# Varying a minibinder against MsrA

The target is peptide methionine sulfoxide reductase MsrA.

Target sequence: MSGERQSSKQEKATFGAGCFWHVEDAFLKEPGVISTQSGFMGGTTENPTYEEVCTGRTGHTEVVEVTYDPDKVTYDRLLDVFWSIHDPTQVNRQGPDIGVQYRSVIFYHNAEQQKLAEASRERIQKASSKPIATSIEPAGKFYRAEEYHQRYFEKTGRRCCGV

Starting binder sequence: SKLREVERLYREAKRAIREGDYERAREAIREGFRLRMEMFFAYYNGADISRSELKRIEVALARLVLRIR

Predicted starting complex, target first:
Amino acid sequence: MSGERQSSKQEKATFGAGCFWHVEDAFLKEPGVISTQSGFMGGTTENPTYEEVCTGRTGHTEVVEVTYDPDKVTYDRLLDVFWSIHDPTQVNRQGPDIGVQYRSVIFYHNAEQQKLAEASRERIQKASSKPIATSIEPAGKFYRAEEYHQRYFEKTGRRCCGV
Amino acid sequence: SKLREVERLYREAKRAIREGDYERAREAIREGFRLRMEMFFAYYNGADISRSELKRIEVALARLVLRIR
């Protein structure tokens, strides 16, 4: 990739860490993030609705697709945000939200992201007494969730409840 | 209360499904899930709402989704 594209272009990163309302809010507030979209990835159902994903039968995970300026924020910094906003030792759940749609996952968009994600998970594992359950998978088709889900805390003025 | 409203929406969705009015059922279910998400954030912020209640609501609404064609 040309240095011109690296220095002046947008990149994408995709993460699942539980309910995407607070996940999106966390990334949206990170300096260097240009935009975020809440949606679904990793399952088999095409064009799923939020309600269909909630049945647990689509195979999809709630994710946030982050568009960022790589000259202002690194993928490694985005990984740090990811680890800080959830408990990555939980299997197919995040807190009271149980199901594959709430699993911890990093969907990489290229080989460099895969390499950085794997190294980052190894570092987190060394600091954890429990197995890290986060999967690292190639990004597939992103299905944008319905508009009322997008930037929910920003639009409503409600405060996110934290990690 | 949000719980009472979710219960009302659940009954409305069930009625709509029996009547074959799946558009009305979807609307009620969607609003039910929205209220459940608001209850989730209230629980996380210390409201007197149990984990099992949040799960029961999710399961109940999801079962209705599976009945819509």

All structures and binding outcomes here are predictions from modelled complexes, not measurements.

Trial 1. R36K was predicted to make no difference. On the binder's second helix, Arg36 had formed a salt bridge with the target's Asp97, whereas lysine only grazed that residue, Tyr50 and Tyr102. New packing by binder residues Tyr44 and Val65 may have compensated. The starting design remained the current lead.

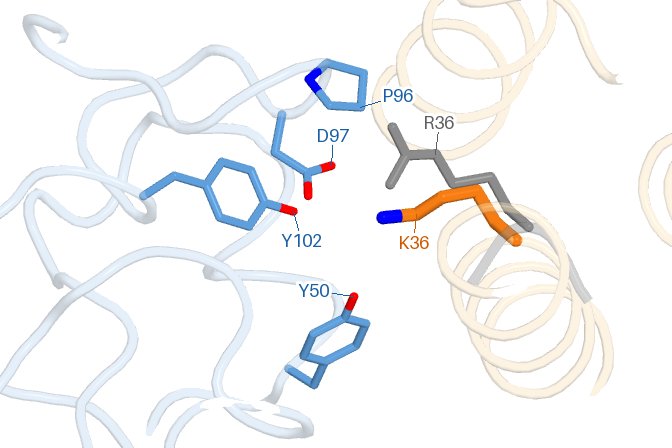
R36K, with the old side chain in gray, the new one in orange, and target residues Tyr50, Pro96, Asp97 and Tyr102 in blue. Throughout, dashed lines are the polar contacts of just the one model drawn; some don't hold up in repeat predictions, and the text doesn't count them.

Trial 2. Binding after V65S was predicted to be far worse than that of the current lead. Val65, on the binder's third helix, had rested against the target's Glu51 and Thr55. The variant could not be placed reliably and was dropped. A small polar serine may be a poor substitute for that nonpolar packing.

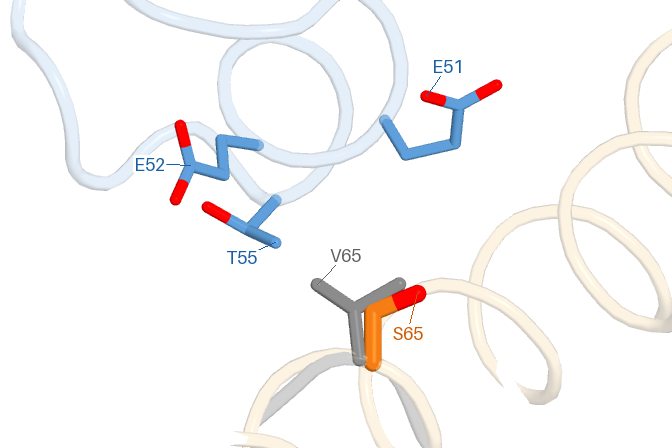
V65S laid onto the current lead's pose, beside target residues Glu51, Glu52 and Thr55.

Trial 3. When I29K/M37L/N45M/K55F was applied, binding was expected to weaken sharply. The binder's Met37 had packed against target Trp21 and Tyr50, and its Lys55 had hydrogen-bonded to the backbone of target Ile98. Binder residues Ile29 and Asn45 had made only glancing contact. With no dependable model of the variant, no single mutation could be blamed, and none was kept.

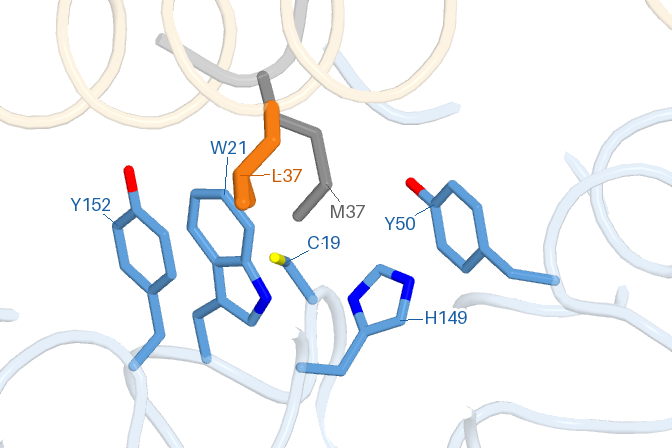
M37L laid onto the current lead's pose, near target residues Cys19, Trp21 and Tyr50.

Trial 4. The R30K/R36L/F41P/Y43F variant's predicted affinity stayed level with the current lead. It lost salt bridges to target Glu51 and Asp97, and Phe43 lacked the binder tyrosine's contact with target Pro96. The binder shifted, however, setting its Pro41 against target Tyr152 and Arg158 and pairing its Arg51 with target Asp97. This rearrangement may have offset the losses, but it was not adopted.

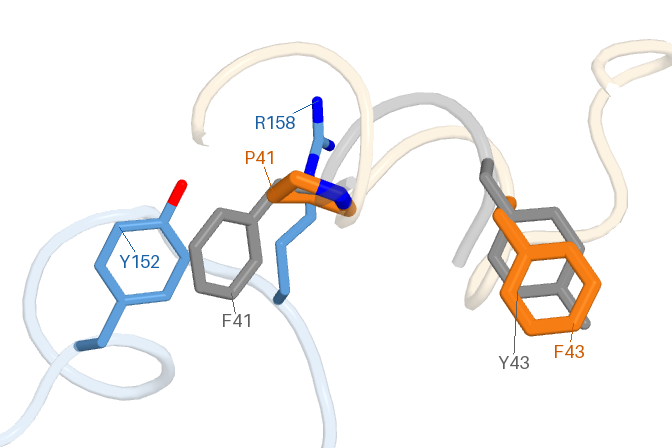
F41P/Y43F with target residues Tyr152 and Arg158, the earlier binder laid onto the new pose.

Trial 5. For F40V, the predicted call was far better. On the binder's second helix, Phe40 had covered target Pro96 and Asp97, while valine touched only the proline. The smaller side chain may have let its neighbors settle: binder Arg36 gained a hydrogen bond to that proline's backbone, and binder Arg34 packed against target Trp21 and hydrogen-bonded to Tyr152. This variant became the current lead.

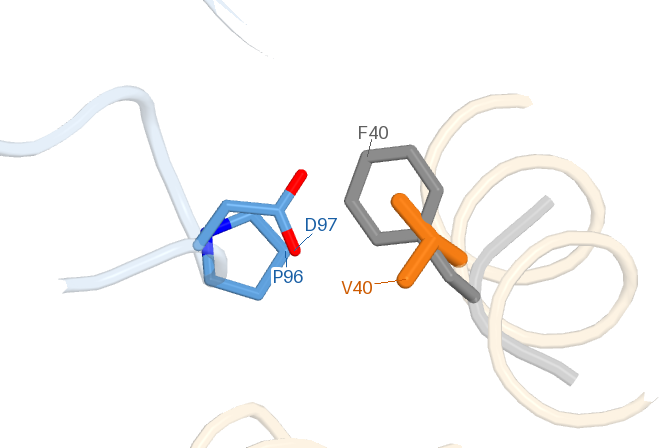
F40V beside target residues Pro96 and Asp97.

Trial 6. Modelled binding after F41I was on par with the current lead. Isoleucine gave up the ring's contacts with target Cys19, His22 and Cys161, but held Trp21 and Phe153 and added Cys160. This hydrophobic patch apparently did not require an aromatic partner. The binder kept Phe41.

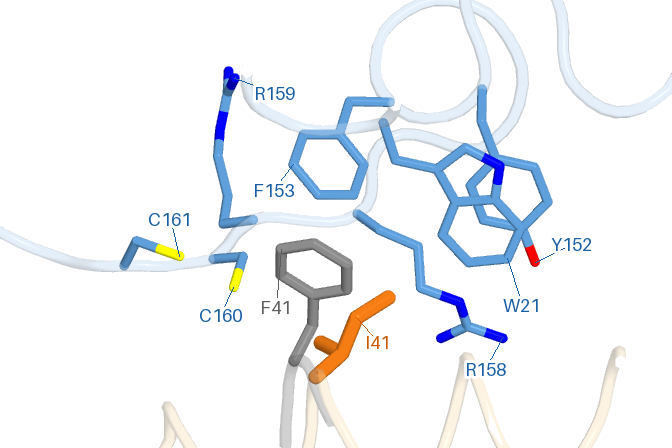
F41I among target residues including Trp21, Phe153, Cys160 and Cys161.

Trial 7. With E58L applied, binding was expected to strengthen. Glu58, on the binder's third helix, had hydrogen-bonded to target Tyr102 but lay near the target's equally negative Asp97. Leucine instead packed against target Ile98. Trading a poorly placed charge for nonpolar contact plausibly outweighed the lost bond and some lost contacts from binder Arg30 and Arg34. E58L was carried forward.

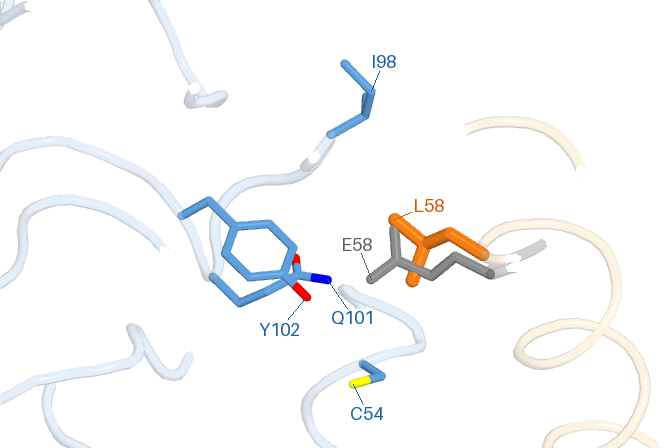
E58L with target residues Cys54, Ile98, Gln101 and Tyr102.

Trial 8. The M37N/F41I/A42D/K55Y variant's computed affinity rose above the current lead. The binder's Asn37 stayed against target Trp21 and hydrogen-bonded to Tyr50, while its Asp42 formed a salt bridge with target Arg158 where alanine had made no lasting contact. Binder Ile41 occupied the hydrophobic patch, and binder Tyr55 leaned on target Ile98. The new polar pairings may have helped, though this trial could not divide the credit. All four mutations joined the current lead.

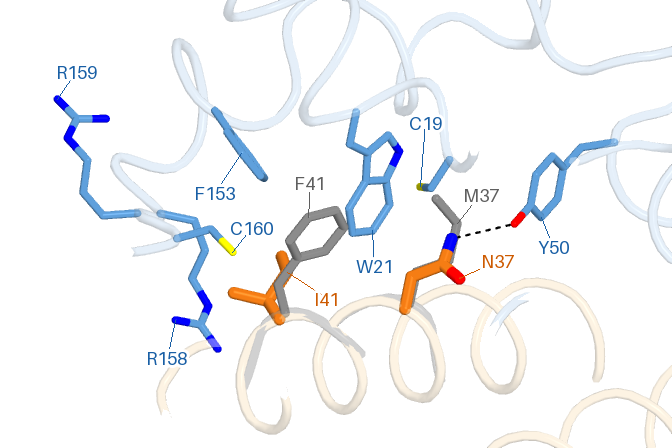
M37N/F41I with target residues including Trp21, Tyr50, Phe153 and Arg158.

Trial 9. E38F/L58A/V65I/L66F was predicted to be far worse. The binder's Glu38 had made a hydrogen bond to target Tyr152 and a salt bridge to Arg158, neither possible for phenylalanine, and its Arg34 and Ile41 also lost packing. On the third helix, Ala58 had no stable contact, while Ile65 and Phe66 kept their predecessors' partners. That made position 38 the likeliest, though unproven, cause. The set was discarded.

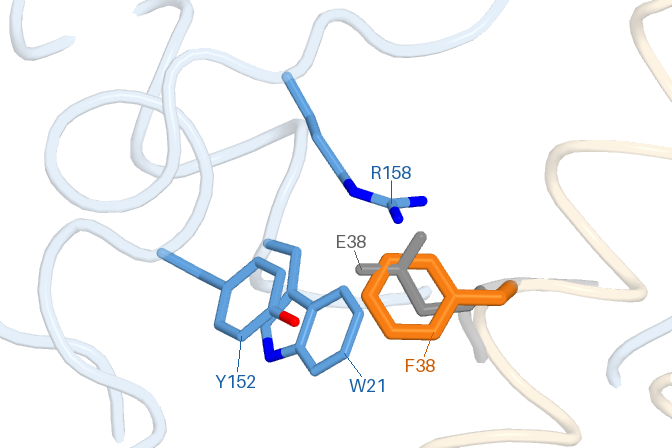
E38F beside target residues Trp21, Tyr152 and Arg158.

Trial 10. Predicted binding after Y43F matched that of the current lead, which was retained. Either ring on the binder's second helix lay against target Pro96, suggesting that the hydroxyl added little.

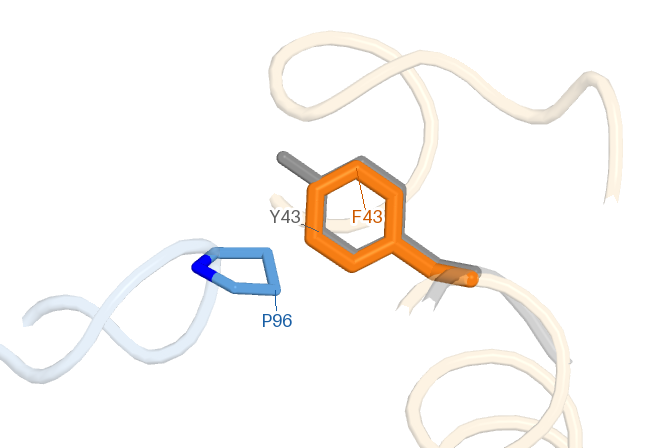
Y43F next to target residue Pro96.

Trial 11. When I41A/Y44F/Y55F/L66V was applied, modelled binding weakened greatly. Binder Ile41 had touched target Trp21, Phe153, Arg158 and Cys160, but alanine reached only Phe153. Binder Val66 lost target Thr55, while the new phenylalanines still met target Pro96 and Ile98. An underfilled hydrophobic patch is a reasonable explanation, although I41A was not tested alone. Nothing was carried forward.

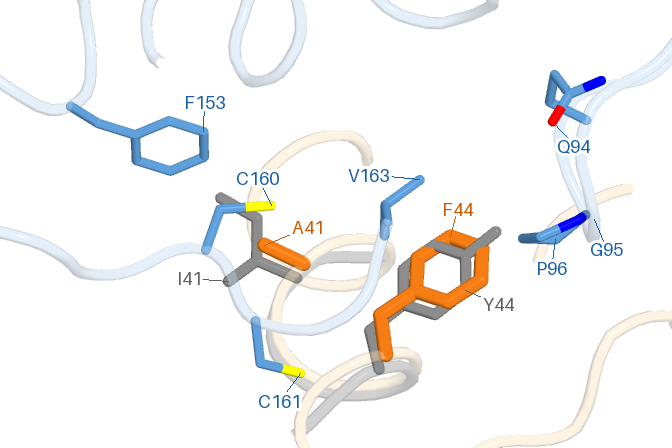
I41A/Y44F with target residues including Pro96, Phe153, Cys160 and Val163.

Trial 12. The N37Q/D48P/R51E/L58Q variant's expected affinity stayed level with the current lead. Binder Glu51 turned a like-charge pairing with target Arg93 into a salt bridge. The binder's Gln37 hydrogen-bonded to target Asp97 in place of Tyr50, its Gln58 bonded to the backbone of target Ile98, and its loop residue Pro48 stayed clear. The contacts do not explain why these additions brought no gain, and the current lead stood.

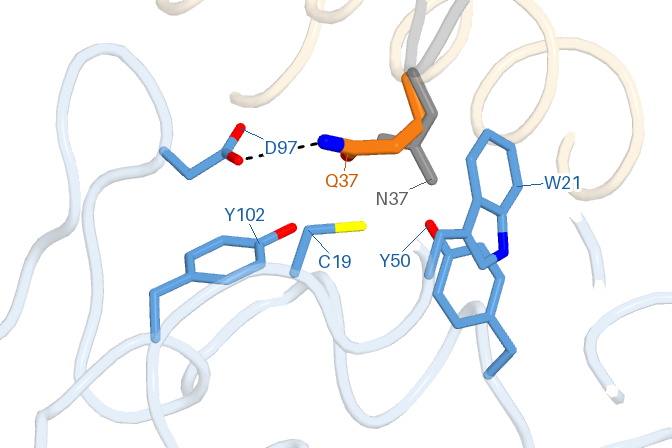
N37Q among target residues including Trp21, Tyr50 and Asp97.

Trial 13. For N37F/E38Y/I41E/N45E, the computed call was far worse. Binder Glu41 gained a salt bridge with target Arg158 but surrendered the hydrophobic packing, and binder Tyr38 could not keep its predecessor's bridge to that arginine. Binder positions 37 and 45 lost hydrogen bonds to target Tyr50 and the target backbone, respectively. Any of these losses could have contributed, and the variant was set aside.

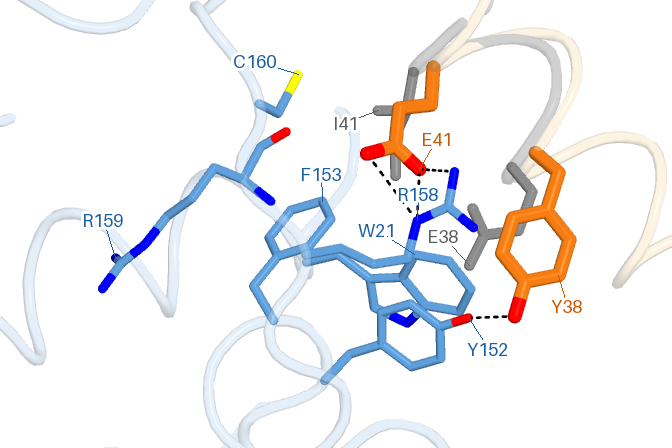
E38Y/I41E with target residues including Trp21, Tyr152, Phe153 and Arg158.

Trial 14. Binding after Y55M was predicted to be on par with the current lead. From the third helix, methionine kept the contact with target Ile98 and added Pro96, while binder Ala62 lost touch with target Thr55. A flexible nonpolar chain seemed to serve as well as a ring, and the tyrosine stayed.

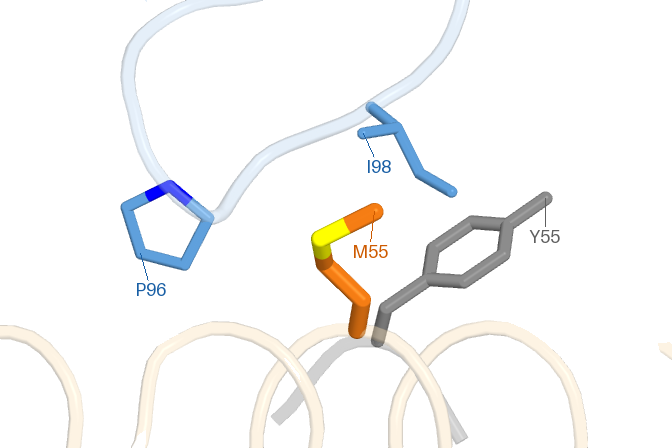
Y55M beside target residues Pro96 and Ile98.

Trial 15. With N45D applied, binding was expected to persist unchanged. Binder Asn45 had hydrogen-bonded to the backbone of target Arg159 and Cys161, which aspartate merely brushed. Those bonds may be worth little, or the target's nearby arginines may have favored a negative charge enough to compensate. The mutation was not kept.

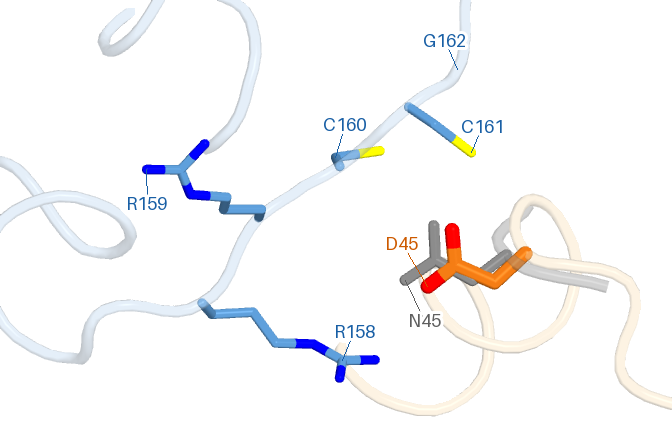
N45D near target residues Arg158 through Gly162.

Trial 16. The R36F/I41P/N45H/E53R variant's predicted affinity sank far below the current lead, and it was dropped. It replaced the binder's salt-bridging Arg36, well-packed Ile41 and hydrogen-bonding Asn45, along with Glu53, which had no regular partner. No trustworthy complex emerged. Proline can disrupt a helix, but it was tolerated here in trial 4, so the combination or the changed surroundings may have mattered.

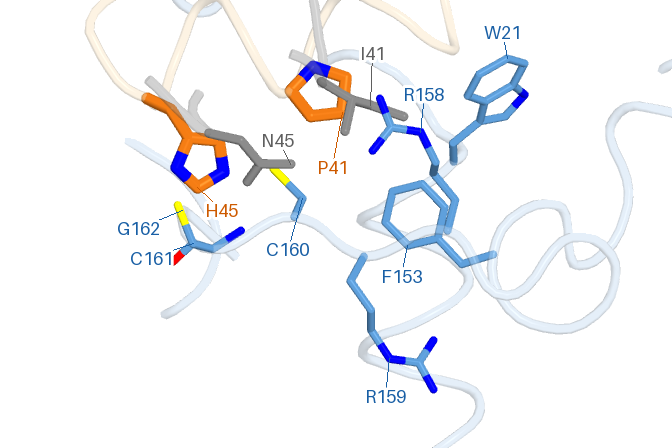
I41P/N45H laid onto the current lead's pose, near target residues Trp21, Phe153 and Arg158 through Gly162.

Trial 17. D42R was predicted to be worse. Reversing the charge removed the salt bridge with target Arg158, and the new arginine found no stable partner. Binder Arg30 and Arg34 also lost contacts with the target's aromatic residues. This single mutation suggested that an acid suits the position, and binder Asp42 was retained.

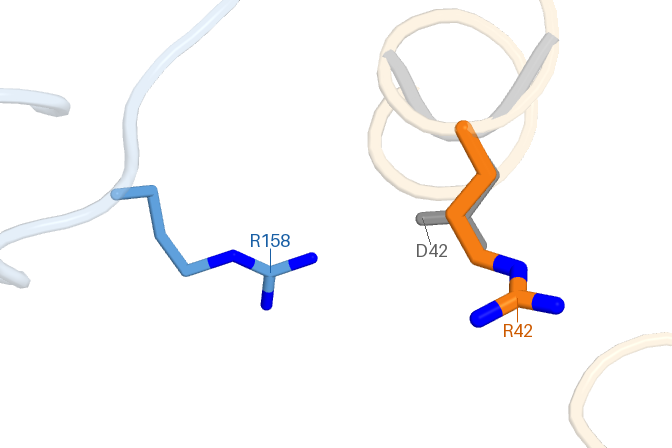
D42R beside target residue Arg158.

Trial 18. Computed binding after L66Q was level with the current lead. Near the end of the binder's third helix, leucine had packed against target Thr55 and Arg57, while glutamine kept only Arg57. This position appeared to tolerate a polar side chain, and the current lead was unchanged.

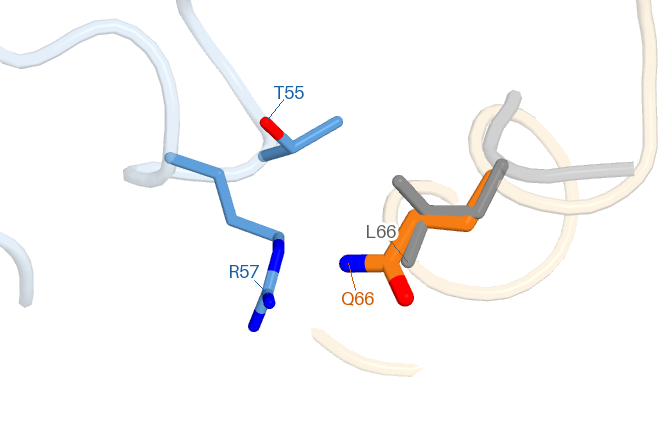
L66Q with target residues Thr55 and Arg57.

The best design overall came from trial 8 and carried M37N/F40V/F41I/A42D/K55Y/E58L. It had a confidently modelled interface and was predicted to bind far better than the start.

Final binder sequence: SKLREVERLYREAKRAIREGDYERAREAIREGFRLRNEMVIDYYNGADISRSELYRILVALARLVLRIR

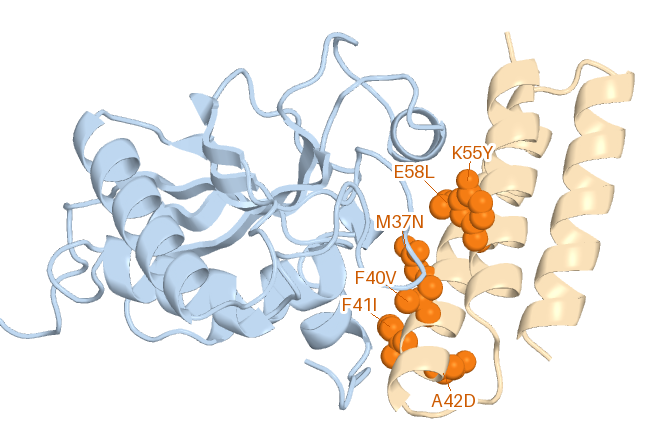
The whole final complex, with the target in pale blue, the binder in pale orange, and side chains that differ from the start as orange spheres.

The predictions favored an interface carried mainly by the binder's second helix. It did best with a compact valine at 40 against target Pro96 and a substantial hydrophobic residue at 41, isoleucine or phenylalanine, against target Trp21 and Phe153. An acid at 42 was favored opposite target Arg158. Combined mutations suggested, less directly, another acid at 38 and a hydrogen-bonding amide at 37.

On the third helix, the predictions favored an uncharged residue at 58, near target Asp97, and nonpolar packing at 65 against target Glu51 and Thr55. Binder positions 43, 45, 55 and 66 allowed some choice. The changes to avoid were serine at 65, arginine at 42 and, less certainly, aromatic residues at 38 or alanine or glutamate at 41.